Editing a nanobody against a Chloroflexota nucleotidyltransferase

The target is a nucleotidyltransferase from Chloroflexota, possibly just one domain of it: MTRLLGRLPRIEVDCDALGRPSRLRWEGWSEPVEVCNQWRVEEAWWRHPIQRDYYKVAGPRLLALVYRDGVDGTWHLERVYD

The starting binder is a 119-residue nanobody: QVKLQESGGGLVQPGGSLRLSCASSVPIDYIDAMGWYRQAPGKQRELVAGIHSSGITDYADSVKGRFTISRDDAKNTVFLQMNSLTTEDTAVYYCNAFSIRGGRRYDYWGQGTQVTVSS

Predicted starting complex, target first:
Amino acid sequence: MTRLLGRLPRIEVDCDALGRPSRLRWEGWSEPVEVCNQWRVEEAWWRHPIQRDYYKVAGPRLLALVYRDGVDGTWHLERVYD
Amino acid sequence: QVKLQESGGGLVQPGGSLRLSCASSVPIDYIDAMGWYRQAPGKQRELVAGIHSSGITDYADSVKGRFTISRDDAKNTVFLQMNSLTTEDTAVYYCNAFSIRGGRRYDYWGQGTQVTVSS
């Protein structure tokens, strides 16, 4: 079922001492990663902030784009690259 | 390319009601927020009502208690129920969807639907 409104899939992320992703976890699946690029997005929709820390990460079997929501601290998977 | 389509506008007498609908003509997922804006001739476009992906809704002060935004995930549609309409509500109403993808902001707009409140 396709939903018009919704958040990108939530994932669990282990971080290093600097707060950067070191491992992604997804439904019993787990993979170590290294950060290739990172950047921060700060936007607003009317009266509501949108803050995200983006990380492009690479592991043995994946290259992915993930972000941490700056408002509630949750992590989301935005894209898996081929 | 996301295209939004509004429907439900028209002519109504003061005190009447209308229900606006907004749907996408192509499948889209994970929109961060949707809202209704309106623009009367010679006026700036203003936010009327919005709904976030978190479920939080918000309204302009001028419509609180009279308008209700809602969604029907089964029909992939967002609605604006407009009650107790006055001539001050006359405007073109636009549906907007907002998302952040790859760190970039995208806004999608409908073509607009005219609402006219007149005796």
């Amino acid at each position: 079922m396709t939903r018009l409104l919704g958040r990108l899939p939530r994932i669990e992320v282990d971080c290093d001492a600097l707060g950067r992703p070191s491992r992604l976890r997804w439904e019993g699946w787990s993979e170590p990663v290294e950060v290739c690029n990172q950047w921060r997005v700060e936007e607003a929709w009317w009266r509501h902030p949108i803050q995200r820390d983006y990380y492009k990460v690479a592991g043995p079997r994946l290259l992915a784009l993930v972000y941490r929501d700056g408002v509630d601290g949750t992590w989301h998977l935005e894209r898996v690259y081929d | 390319q996301v295209k939004l389509q509004e429907s439900g506008g028209g002519l109504v007498q003061p005190g009447g009601s209308l229900r606006l609908s907004c749907a996408s003509s192509v499948p889209i997922d994970y929109i961060d927020a949707m809202g209704w804006y309106r623009q009367a001739p010679g006026k700036q476009r203003e936010l009327v009502a919005g709904i976030h992906s978190s479920g939080i809704t918000d309204y302009a002060d001028s419509v609180k208690g009279r308008f209700t935004i809602s969604r029907d995930d089964a029909k992939n549609t967002v609605f604006l129920q407009m009650n107790s309409l006055t001539t001050e509500d006359t405007a073109v109403y636009y549906c907007n969807a907002f998302s952040i993808r790859g760190g970039r902001r995208y806004d999608y707009w409908g073509q607009g639907t005219q609402v006219t409140v007149s005796s």

Numbering runs sequentially along each chain, with no antibody scheme. Nothing here has been made or tested; all structures and binding effects are computed.

The site combines a strand surface, including target E43, W45, I50 and R52, with loops around L5 and W46. The binder's CDR1 lies along the target's N-terminal stretch, CDR2 reaches W46 and R47, and CDR3 covers the strands. Each step edits the template, meaning the best design so far.

Would I31F+I100M be a step backward? Yes, predicted binding worsens. In CDR1, I31 packs against target L4 and L5 and makes backbone hydrogen bonds to L4 and G6, while the bulkier F31 holds no steady contact. In CDR3, M100 keeps the backbone bond to target R52 but lets go of V41 and I50. The pose shifts, and either edit could be responsible.

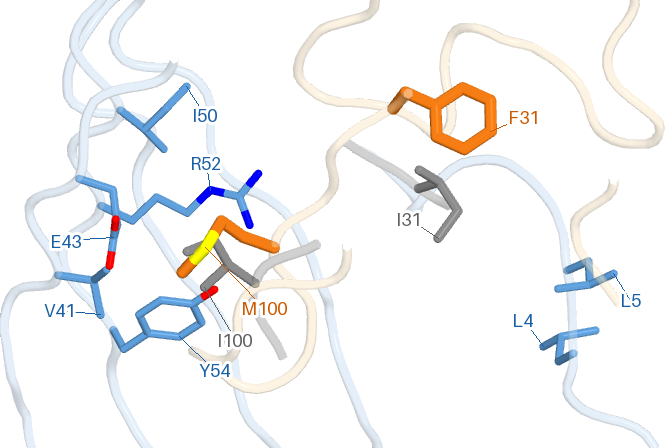
I31F+I100M near target L4, L5, V41 and I50, with old side chains gray, new ones orange and target residues blue. Here and below, any dashes link polar atoms that lie close in one sampled model; some don't hold up in repeat predictions, and the text doesn't count them.

After D29E+D32T, does predicted binding go down? Yes, sharply, and no reliable pose emerges. In the template's CDR1, D29 hydrogen-bonds to the backbone of target R3, and D32 forms a salt bridge with R52. Glutamate keeps its charge but threonine is neutral, which makes the missing bridge a reasonable suspect.

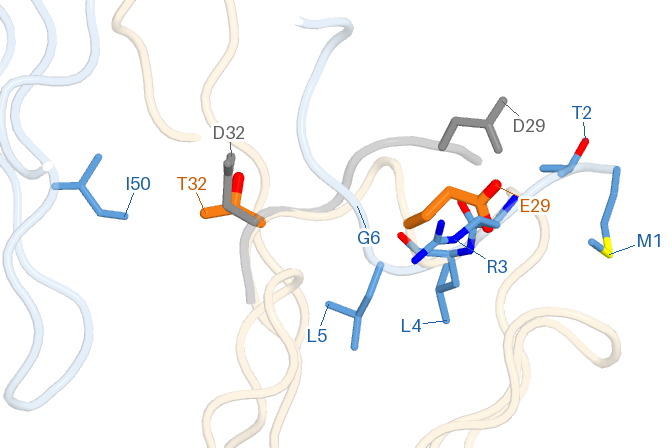
D29E+D32T laid onto the template's pose, near target T2, R3 and I50.

How would a binder carrying I31L+G103Y fare? Likely on par with the template. L31 loses isoleucine's hold on the target's N-terminal stretch, and Y103 in CDR3 only grazes W39 and V41. The pose shifts and binder R101 settles against target E78, which may offset the loss.

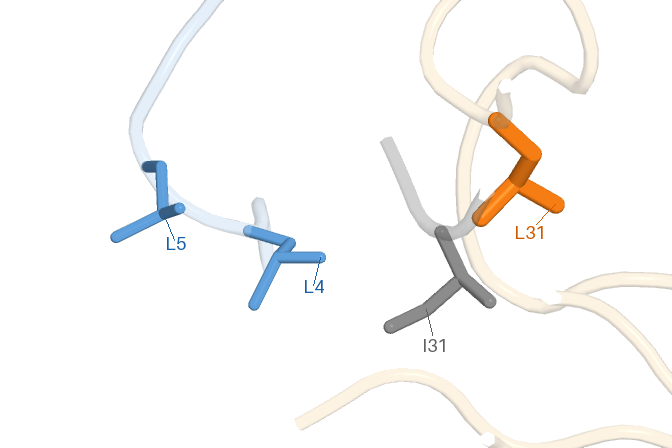
I31L beside target L4 and L5.

Would G50R+I56L+I100L+G103R set the binder back? Yes, badly: the prediction no longer settles on a pose. Binder G50 in CDR2 sits close to target W45, and G103 close to W39 and V41. Long, charged arginines may not fit there, though their effect cannot be separated from that of the leucines.

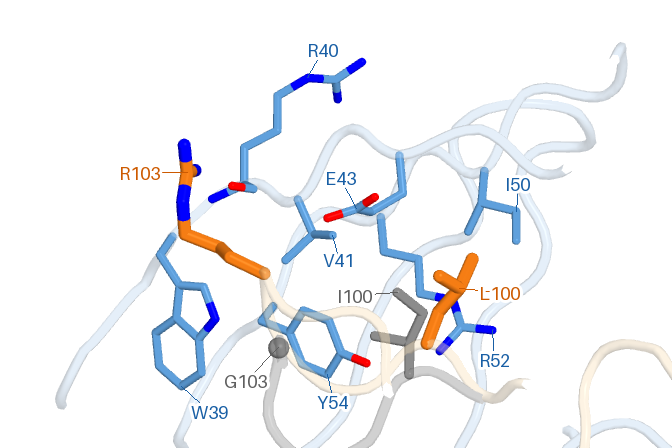
I100L+G103R laid onto the template's pose, near target W39, V41 and I50.

With Y59S+N96D, does predicted binding drop? No, it stays level. Y59 in CDR2 only brushes target W46 and R47, whereas S59 makes a backbone hydrogen bond to R47. In CDR3, position 96 loses its faint contact with W45. Neither original side chain appears essential.

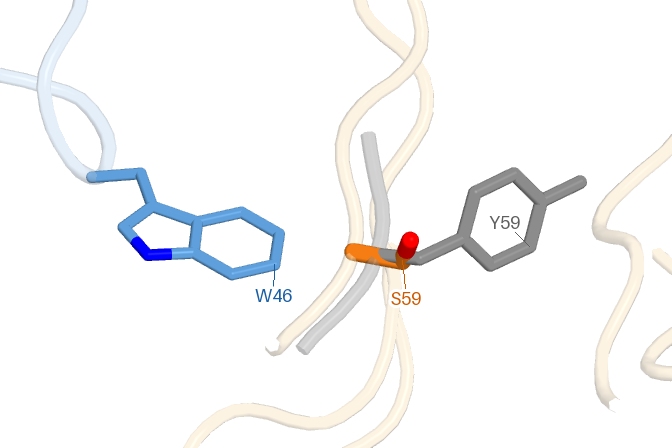
Y59S beside target W46.

How would A33Y+R105F compare with the template? Likely far worse, with no dependable pose. The small A33 in CDR1 rests on target W45, where tyrosine may lack room. R105 in CDR3 makes a salt bridge with target E43 and a hydrogen bond to the A44 backbone, and a phenyl ring can supply neither.

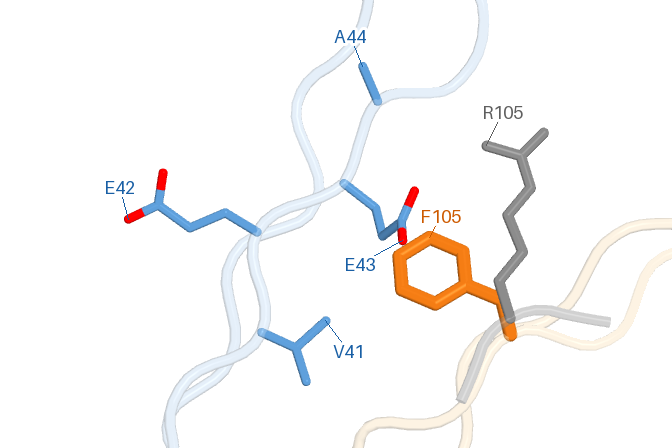
R105F laid onto the template's pose, near target E43 and A44.

Is I28K+D29L+F98V+G102N a move backward? Yes, modelled binding worsens. In CDR1, K28 gives up the packing on target L4, and L29 cannot hydrogen-bond to R3 as aspartate does. In CDR3, the smaller V98 still meets W45 but no longer reaches I50, while N102 keeps the backbone bond to E78. The losses plausibly add up.

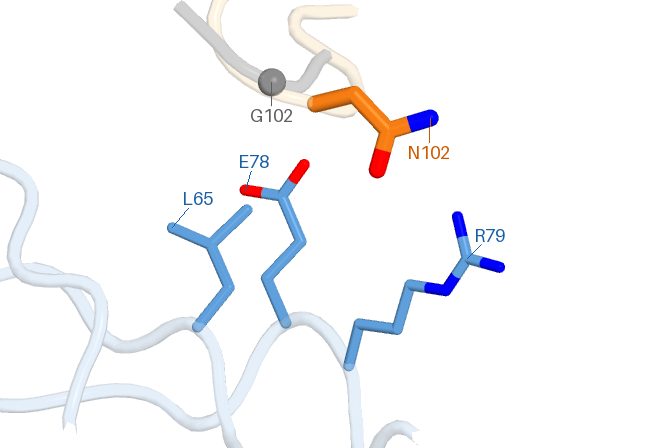
G102N near target L65, E78 and R79.

Does predicted binding fall after Y30N+I31T+I56S+D58G? Yes, steeply, leaving no trustworthy pose. The CDR1 edits put small polar groups where Y30 packs on target R7, L8 and P9, and I31 on L4 and L5. In CDR2, I56 is peripheral, but D58G removes a salt bridge to R47 and a hydrogen bond to H48. The damage could come from either loop.

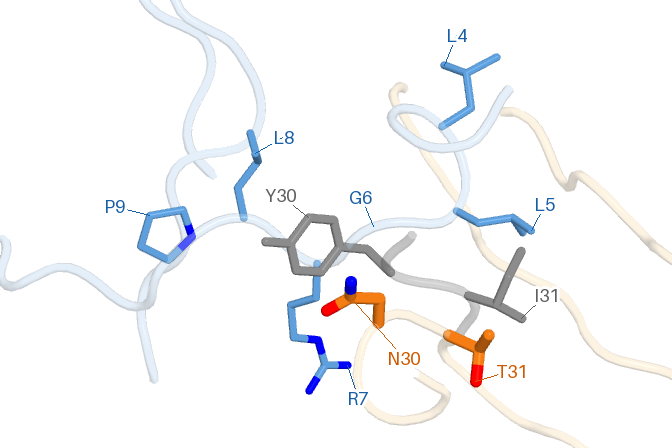
Y30N+I31T along target L4 through P9.

Were the binder to carry Y30F+I100L, how would it do? Likely about as well as the template. F30 keeps the ring against target R7, L8 and P9 and adds a backbone bond with R3, so the hydroxyl seems dispensable. L100 keeps E43 and the backbone bond to R52, trading packing on V41 and I50 for packing on R52.

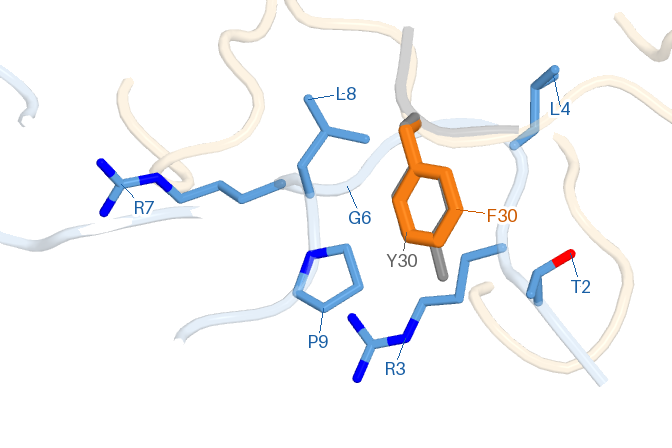
Y30F beside target R3, R7, L8 and P9.

Would D32A+D58G+Y59F+R101A lose ground? Yes, a great deal, and the model cannot place the binder with confidence. Y59 and R101 touch the target only lightly, but the aspartates pair with target R52 and R47. Removing both salt bridges is the likeliest explanation.

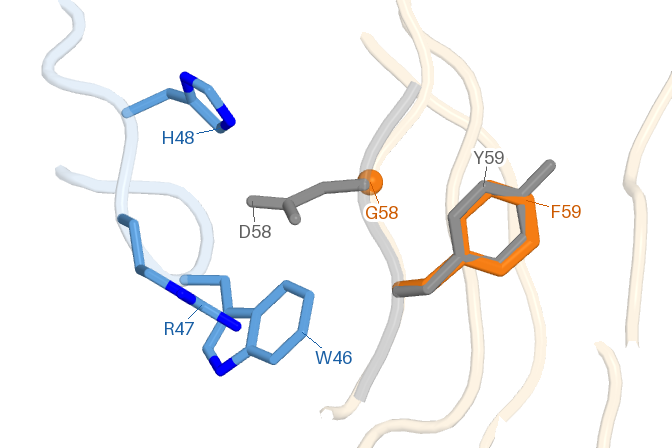
D58G+Y59F laid onto the template's pose, near target W46, R47 and H48.

After I51F+Y59H, does predicted binding go down? No, it goes up, and this design becomes the template. Both edits are in CDR2: F51 packs on target L5 as isoleucine does, and H59 gains a backbone hydrogen bond to R47. Serine makes that same bond without an overall gain, so the contacts do not fully explain the improvement.

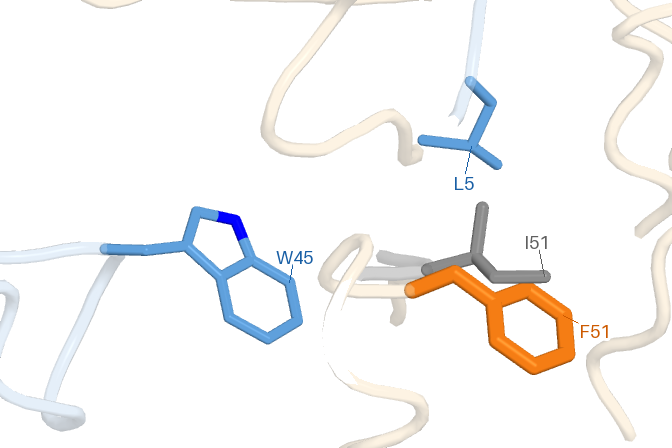
I51F near target L5 and W45.

How would H52L+S53R+I100L+R101F fare against this template? Likely better, and all four edits carry forward. In CDR2, L52 extends its packing from target W45 to H48, and R53 hydrogen-bonds to Y67 despite lying near the positive R7 and R52. L100 adds a backbone bond to R7, and F101 packs on R7 and E78.

The pose shifts too: binder I28 and I31 leave target L4, while framework L47 reaches W45 and G102 bonds to Y54. A closer fit on the strands may outweigh the looser CDR1.

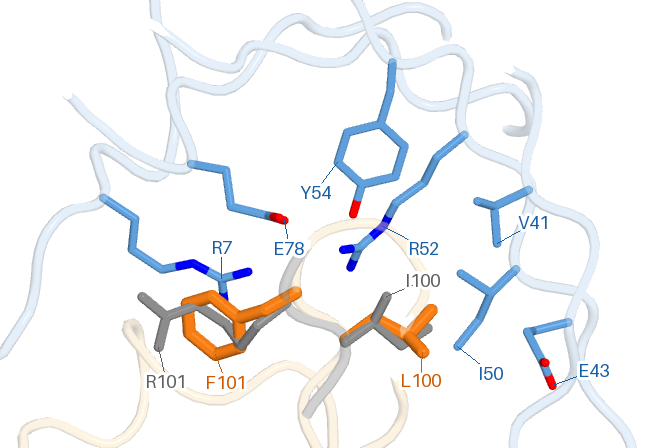
I100L+R101F near target R7, E43, I50, R52 and E78.

Would L100F+G103T be a step backward? Yes, predicted binding weakens. F100 packs on target V41, E43 and I50 but loses leucine's backbone bonds to R7 and R52. T103 picks up W39, yet the pose moves and binder F101 leaves E78. The added bulk may push CDR3 out of position.

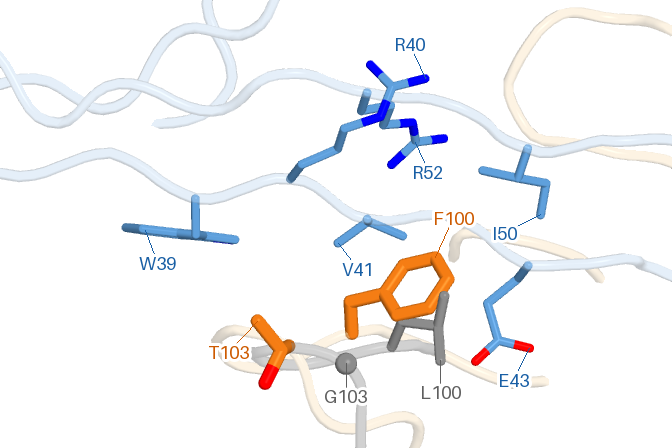
L100F+G103T near target W39, V41, I50 and R52, with the old binder laid onto the new pose.

With D32Y+F101H, does computed binding decline? Yes, drastically, and no convincing pose remains. In this template D32 bridges both target R7 and R52, which a neutral tyrosine cannot do, and H101 replaces the ring lying on R7 and E78. As with threonine and alanine, losing D32 accompanies a collapse, though always alongside other edits.

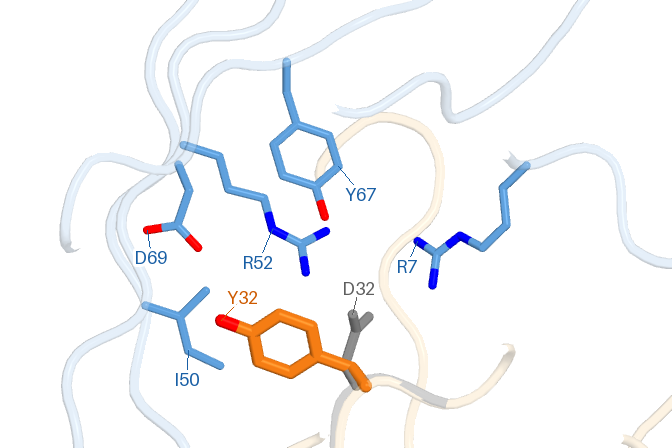
D32Y laid onto the template's pose, near target R7 and R52.

How would the binder do with S99L+F101R? Likely better, so this becomes the template. L99 in CDR3 has no steady target contact. The restored R101 packs on target L8 and E78, though near the positive R52. Meanwhile binder L52 reaches I50, and R53 moves away from R7 to pack on L8. Eased repulsion and extra packing may explain the gain.

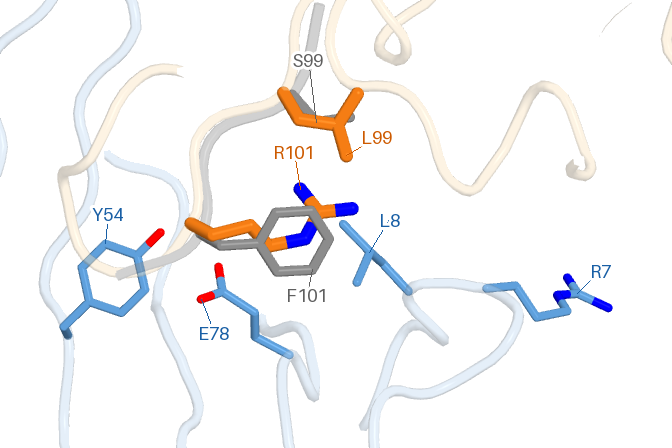
S99L+F101R near target R7, L8 and E78.

Would I56V+L100I set the design back? Yes, predicted binding worsens. Position 56 only skims target H48 either way. I100 keeps leucine's contacts and adds V41, but binder G102 loses its bond to Y54, and R105 loses its packing on E43 and its bond to A44. Isoleucine's branching next to the backbone may nudge the rest of CDR3.

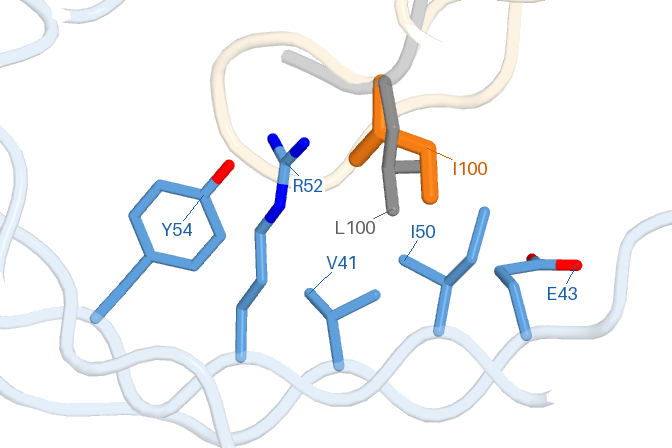
L100I among target V41, E43, I50, R52 and Y54.

The best design overall carries I51F+H52L+S53R+Y59H+S99L+I100L, and is predicted to bind far better than the start, in a confident pose: QVKLQESGGGLVQPGGSLRLSCASSVPIDYIDAMGWYRQAPGKQRELVAGFLRSGITDHADSVKGRFTISRDDAKNTVFLQMNSLTTEDTAVYYCNAFLLRGGRRYDYWGQGTQVTVSS

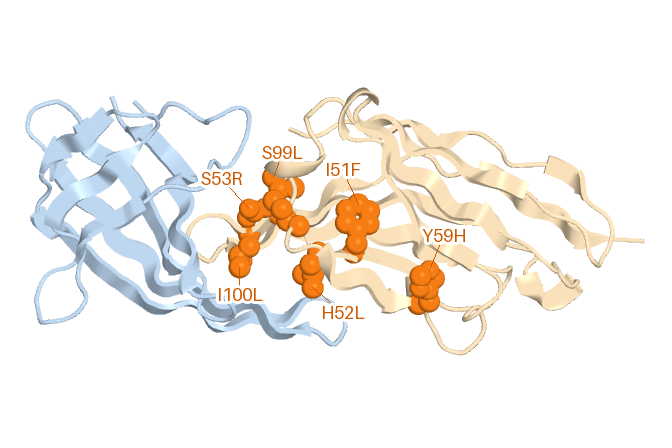
The final complex, with the target pale blue, the binder pale orange and the side chains that differ from the start as orange spheres.

So what does this target want? The predictions favor charge partners around a hydrophobic center. Binder D32 meets target R52, D58 meets R47 and H48, and R105 meets E43. Every variant that replaces one of them loses its pose, although none changes that residue alone.

Between them, target W45, W46 and I50 take nonpolar side chains: a small A33, leucines at 47 and 52, and an aromatic F98. In CDR3, the favored arrangement has L100 against E43, I50 and R52, R101 along L8 and E78, and the G102 backbone bonding to W39, Y54 and E78. At the edges, a ring at binder position 30 covers the target's N-terminal loop, R53 reaches Y67, and the H59 backbone bonds to R47.

The models argue against neutralizing the salt bridges and, more tentatively, against bulky residues at 33 and 50 or replacing L100 with phenylalanine or isoleucine. They also discourage judging an edit by its own contacts, since a side chain can touch more of the target while its neighbors lose their grip.